Student: What surface of the target, a DUF427 domain-containing protein, does this 93-residue minibinder cover? Here are the sequences.

Target: MNRKIGEARHVGPDMTSRPVLEPTAEHPITVTPTGRHVTVRVNGTVIAETDDALTLKEASYPPVQYIPLADVDGSVLRRSDTTTYCPYKGEANYYSLEFGSGSEGAALDDAIWTYEQPYPAVADIAGRVAFYPDKAEITVA

Starting binder: QKSKFFKNFSEKDEQLVDYYFDNFFKKISKKDSKKAKEFEKELDDLLEKEDEKGLMKLLKKMIDFLLKNGVISPRILYNSGNSALEDLEKQLQ

Folding the sequences together gives this model.
């Protein structure tokens, strides 16, 4: 008999036990071309700029700009060990931002997320990254 | 589809609840094993009573513990965990 929450255990999640959900009317997700120029700044420095962003709208969340990784300044990116999981979108991986020599501690930990293998409902965001708006100034013109 | 173990959960909702408890217990146990055991006892009691609303309150307590102790951040929850938890909680209101 398959275990459920009625069977006490501390088994960490693995890929075979993770729930996978499809968007519904109660939790809608759309991915559409932004159709406008997107600029991302951190402390006034432009670190990403693109005309090819996608806007992801999910449930009650604010819209999110997904920017091609190739349009981000790779010199300030540092891959993080942090992962999270969304049952609608898949596993998220993270980048931190690191500026200058690092002696000033100008690192913004886990400021950028990406779904490297997004689930089918959001397949178009593959190869793209998103920025947290409290860590970066995102301008859509 | 309805859960065989819970009156107000679909099978999908049960999968979500199971995932979140397992995930959060793992993180809490790594941070504070005594607190994890306290939450385990609370979970066992709620399961025995079949208290579905209590399960959601326990999940929120565990999230609050993880946030207060810096194990997860509010930003990280934005992408994956919070909206699914919120949807599940609404189904049980």

Tutor: It covers several loops and the neighbouring strands. The binder's first helix lies against target I5, P19, L21 and Y85, its fourth meets T84, Y94 and Y132, and its fifth reaches H27 and P87. Every structure and outcome we discuss is a computed prediction, with no laboratory measurement behind it. Each design is compared with the best so far, which we call the template.

Student: Does S83I strengthen binding?

Tutor: No, predicted binding stays about the same. In the fifth helix, serine only grazes target Y61, while isoleucine rests against both Y61 and H27. Contacts elsewhere come and go, and the change is not kept.

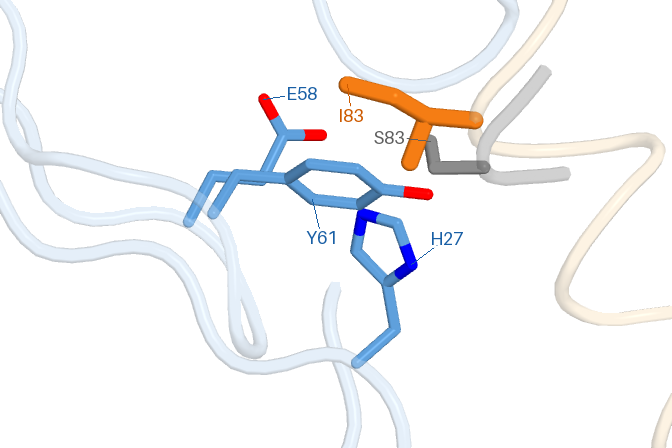
S83I near target H27, E58 and Y61, with the old side chain gray, the new one orange and target residues blue. The close-ups each come from a single predicted structure, whose polar contacts are dashed; some don't hold up in repeat predictions, and the text doesn't count them.

Student: What is the net effect of E14R together with D87E?

Tutor: A large predicted loss in binding. In the template, binder E14 brushes target I5 and binder D87 hydrogen-bonds to target H27. The new design cannot be placed reliably on the target, and neither change can be blamed alone.

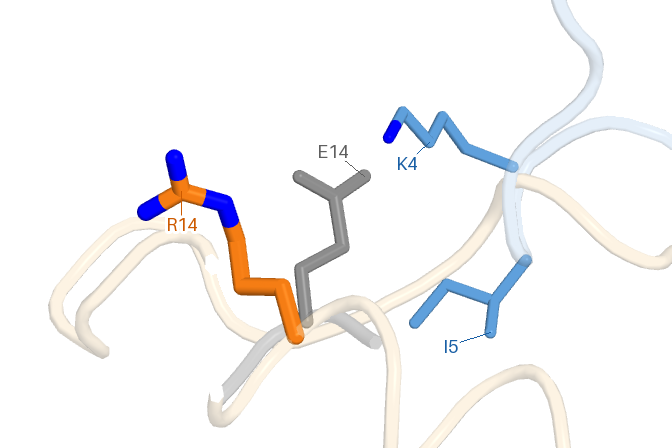
E14R laid onto the template's pose, beside target K4 and I5.

Student: Is binding enhanced by D18V?

Tutor: No, it is predicted to be essentially unaltered. Aspartate and valine both lie against target I5 from the first helix, so simply making this position hydrophobic seems to bring no benefit.

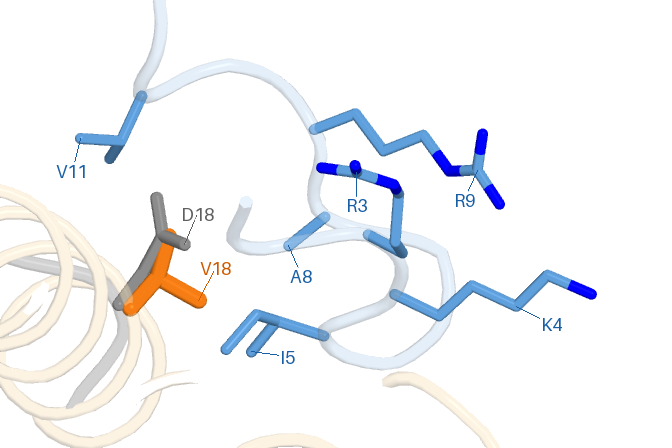
D18V with target R3, K4, I5 and R9.

Student: Would you estimate that R75D improves, impairs or maintains binding?

Tutor: It is expected to impair it severely. From the fourth helix, R75 lies against target Y132 and K135 and hydrogen-bonds to the backbone of target D109 and D110. With aspartate, no dependable pose emerges. A short acid probably cannot span that distance and may be repelled by the target's aspartates.

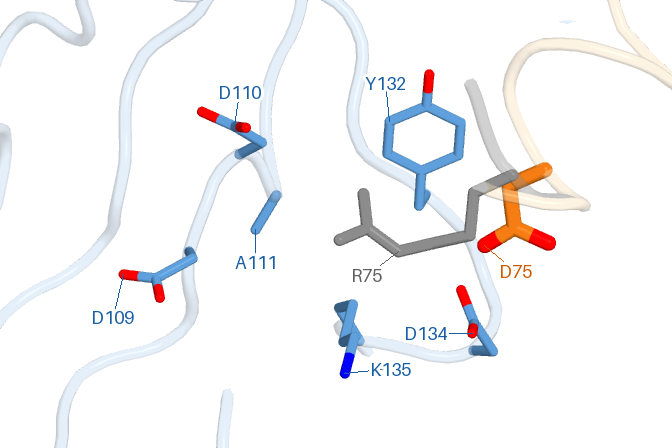
R75D laid onto the template's pose, among target D109, D110, Y132 and D134.

Student: What does K12W do to affinity?

Tutor: It reduces predicted affinity sharply. K12, in the first helix, leans on target L21, but the tryptophan design has no trustworthy placement. The rigid ring may be too bulky for a spot that accepts flexible lysine.

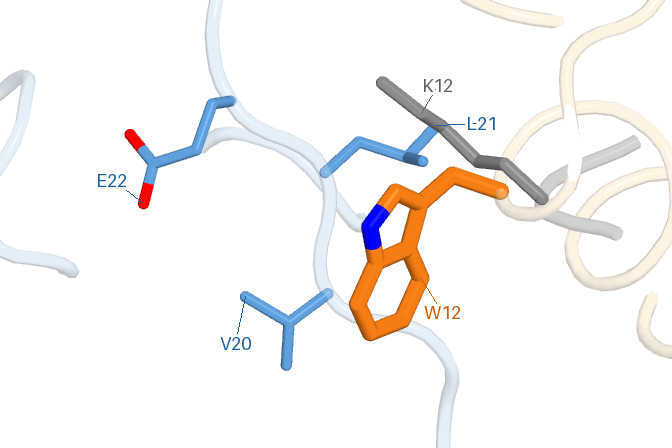
K12W beside target V20, L21 and E22.

Student: Could Y19D with R75H cost the binder some of its grip?

Tutor: Yes, the modelled grip loosens greatly, and the pose becomes uncertain. The pair removes both the first-helix tyrosine that covers target R18, P19 and Y85 and the arginine beside target Y132. Two separate patches are altered, so their shares of the loss are unknown.

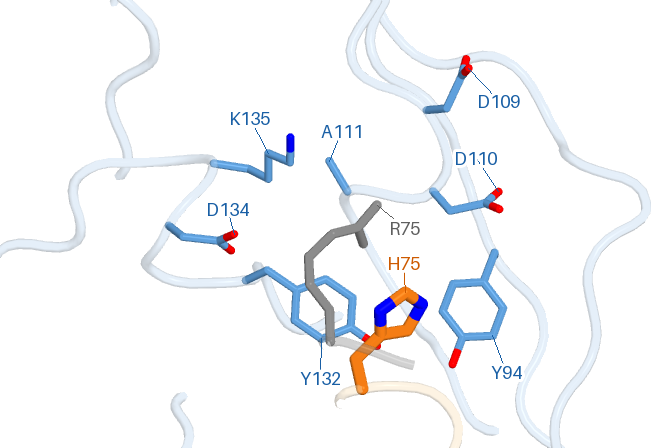
R75H laid onto the template's pose, near target Y94, D110, Y132 and K135.

Student: Does R75P strengthen binding?

Tutor: No, predicted binding gets weaker, with no clear bound arrangement. Proline lacks arginine's reach toward target D109 and D110. It also constrains the backbone, which might disturb this position's main-chain hydrogen bond to target Y132.

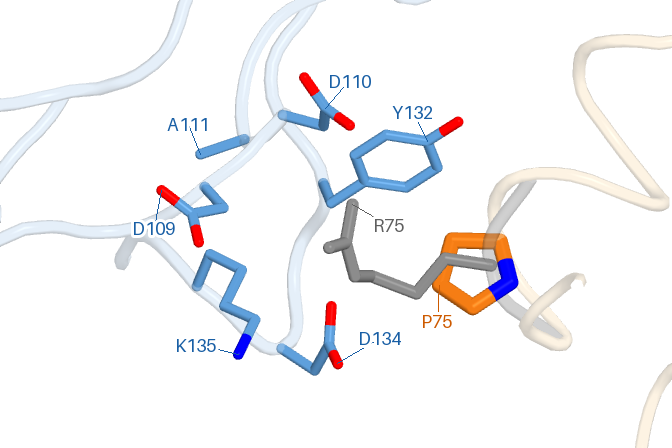
R75P laid onto the template's pose, near target D109, D110 and Y132.

Student: What is the net effect of giving the template K12N?

Tutor: No net effect is predicted. Asparagine sits against target L21 as lysine does. The positive charge therefore looks dispensable, which supports bulk as the trouble with tryptophan.

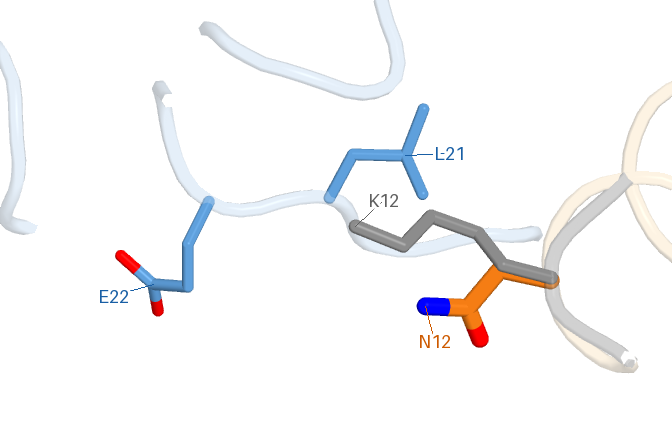
K12N next to target L21 and E22.

Student: Is binding enhanced in the L47A design?

Tutor: No, computed binding is essentially unaltered. L47, in the second helix, touches target I5, and alanine loses that contact. Hydrogen bonds appear from binder N79 to target Y94 and from binder S83 to target E58, perhaps compensating.

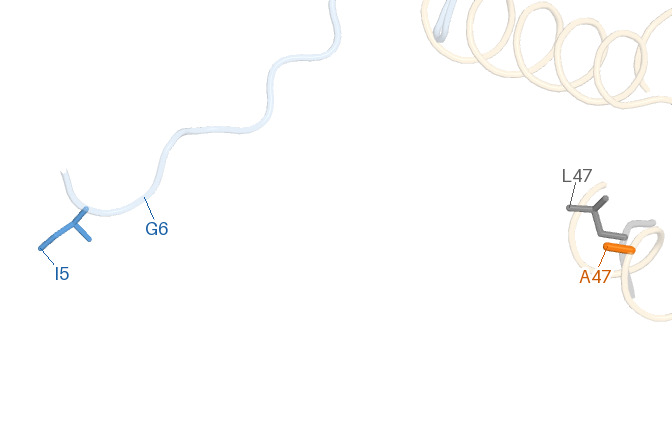
L47A with target I5 and G6.

Student: What is your estimate for L16K: improved, impaired or maintained binding?

Tutor: Likely impaired, according to the prediction. L16, in the first helix, makes a nonpolar contact with target P19, and the lysine design finds no convincing pose. A charge is probably a poor partner for that proline ring.

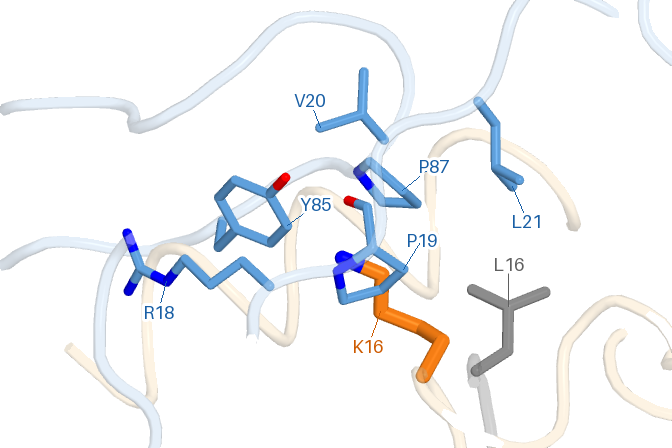
L16K laid onto the template's pose, near target P19, L21, Y85 and P87.

Student: And what does D87M do to affinity?

Tutor: It reduces the computed affinity and leaves the binder's placement in doubt. Methionine is a poor substitute for the fifth-helix aspartate that hydrogen-bonds to target H27. A preference for a short polar group would also fit the design containing D87E, though that has a second change.

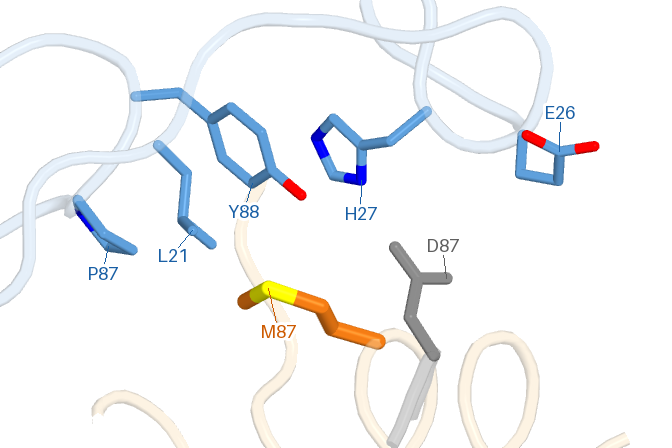
D87M among target H27, P87 and Y88.

Student: Could D18T cost the binder some grip?

Tutor: No, the predicted grip tightens, and this design becomes the template. Threonine keeps the contact with target I5, but the pose shifts. Binder K12 leaves target L21 to hydrogen-bond with the backbone of V20, binder Q15 bonds to target S17, and the backbone of binder N79 bonds to target T84. Since similarly shaped valine gives no gain, the hydroxyl may matter, although the contacts do not show how.

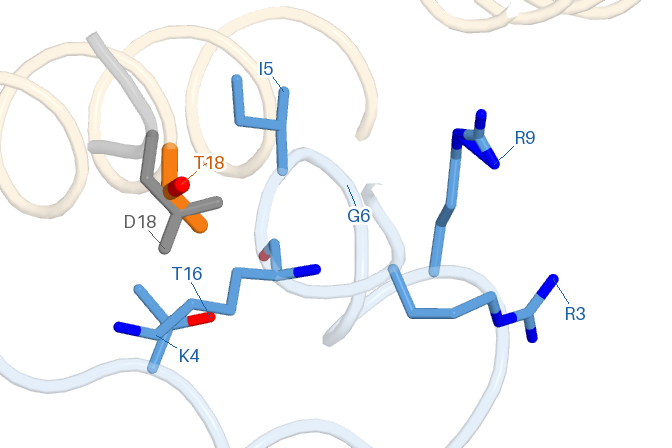
D18T with target R3, I5, G6 and T16.

Student: What is the net effect of adding L47Y and S80Y to that template?

Tutor: A net loss in modelled binding. Binder Y47 only skims target I5, where leucine sits snugly. In the fourth helix, Y80 settles against target T84, which serine hardly reaches. Either ring could be an awkward fit, and neither is kept.

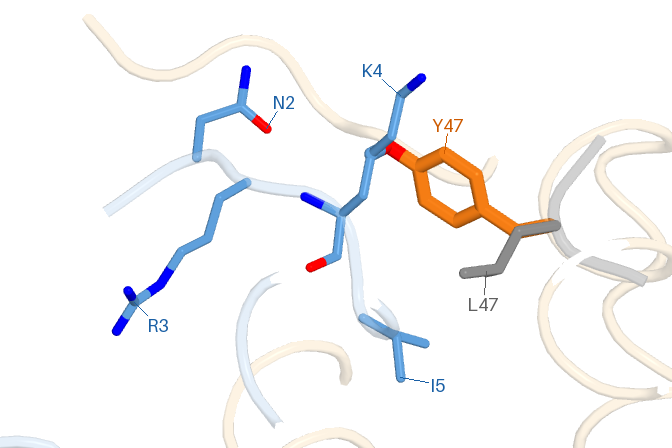
L47Y near target R3, K4 and I5.

Student: Is binding enhanced by E11D with I76M?

Tutor: Yes, predicted binding is enhanced, and both changes join D18T in the template. Binder position 11 has no lasting target contact either way. In the fourth helix, M76 keeps isoleucine's contacts with target T84 and D110 but loses Y94, while binder N79 gains a hydrogen bond to target W113. Flexible methionine may let the helix settle, but neither change is tested alone.

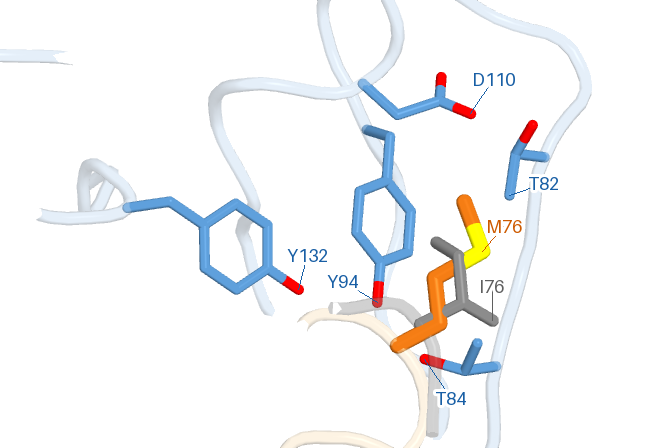
I76M among target T84, Y94 and D110.

Student: Would K2L with S80D improve, impair or maintain binding?

Tutor: It is expected to impair it. Binder position 2, in a loop, makes no steady contact before or after. D80 turns serine's glancing contacts into packing against target T84 and a hydrogen bond to the backbone of Y85, and further contacts appear nearby. These gains do not explain the loss.

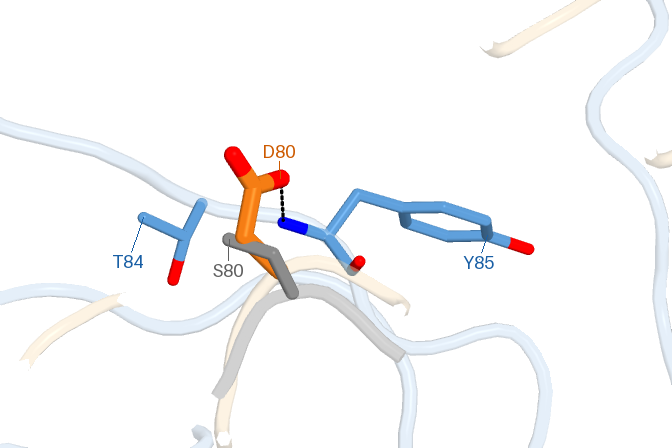
S80D beside target T84 and Y85.

Student: What does S83L do to affinity?

Tutor: It leaves predicted affinity alone. Serine already rests on target Y61 in this template, and leucine adds H27. As with isoleucine, extra nonpolar contact here brings no evident benefit, so serine stays.

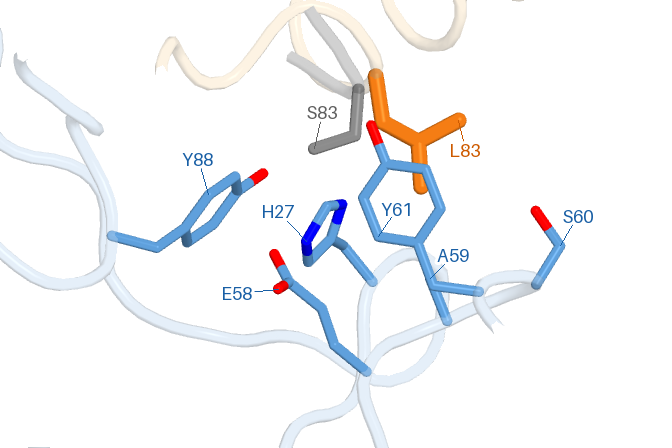
S83L with target H27, E58 and Y61.

Student: Could R75M cost the binder some of its grip?

Tutor: No, the modelled grip tightens, and the change is kept. In the template, arginine contacts target Y132 and forms a salt bridge with D134, but sits near the like charge of K135. Methionine gives up the polar bonds and nestles against target W113 and Y132. A long, neutral, flexible chain plausibly suits those rings while avoiding repulsion, a combination that aspartate, histidine and proline do not offer.

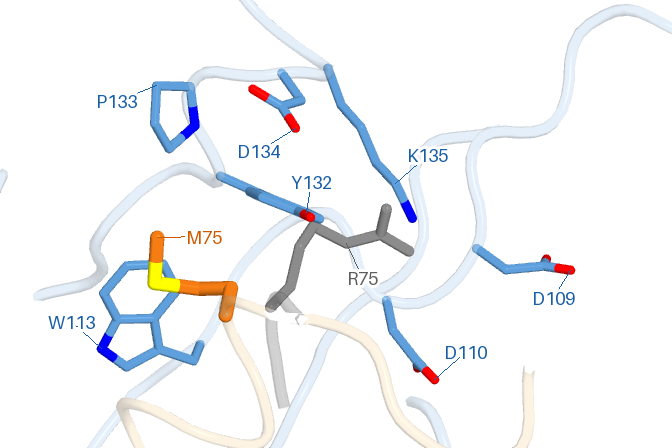
R75M among target W113, Y132, D134 and K135.

Student: Which design is best overall?

Tutor: The one carrying E11D, D18T, R75M and I76M. It is predicted to bind far better than the start, and its interface is modelled with confidence.

Final binder: QKSKFFKNFSDKDEQLVTYYFDNFFKKISKKDSKKAKEFEKELDDLLEKEDEKGLMKLLKKMIDFLLKNGVISPMMLYNSGNSALEDLEKQLQ

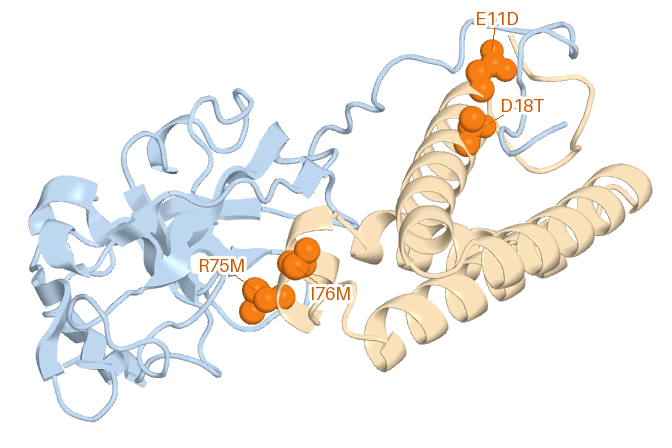
The final complex, with the target pale blue, the binder pale orange and side chains that differ from the start as orange spheres.

Student: So what does this target want from a binder?

Tutor: The predictions favor nonpolar patches bordered by hydrogen bonds. Target I5 is surrounded by binder F6, V17, T18, F21 and L47, with threonine preferred over aspartate or valine at 18. Target P19 takes the binder's hydrophobic L16 and aromatic Y19, while binder K12 and Q15 hydrogen-bond to the same loop.

In the fourth helix, they favor methionine at 75 against target W113 and Y132. M76 lies against target T84 and Y94 in the final complex, though its benefit is seen only alongside E11D. The polar anchors are binder Y78 to target E58, binder N79 to target C86, Y94 and W113, and binder D87 to target H27.

On the binder, the predictions argue against tryptophan at 12, lysine at 16, aspartate or proline at 75, and methionine at 87. Replacing Y19 or enlarging S80 also looks risky, on evidence from paired changes only. Larger hydrophobic residues at 83 are tolerated without predicted gain, so added contact alone is a poor reason to keep a change.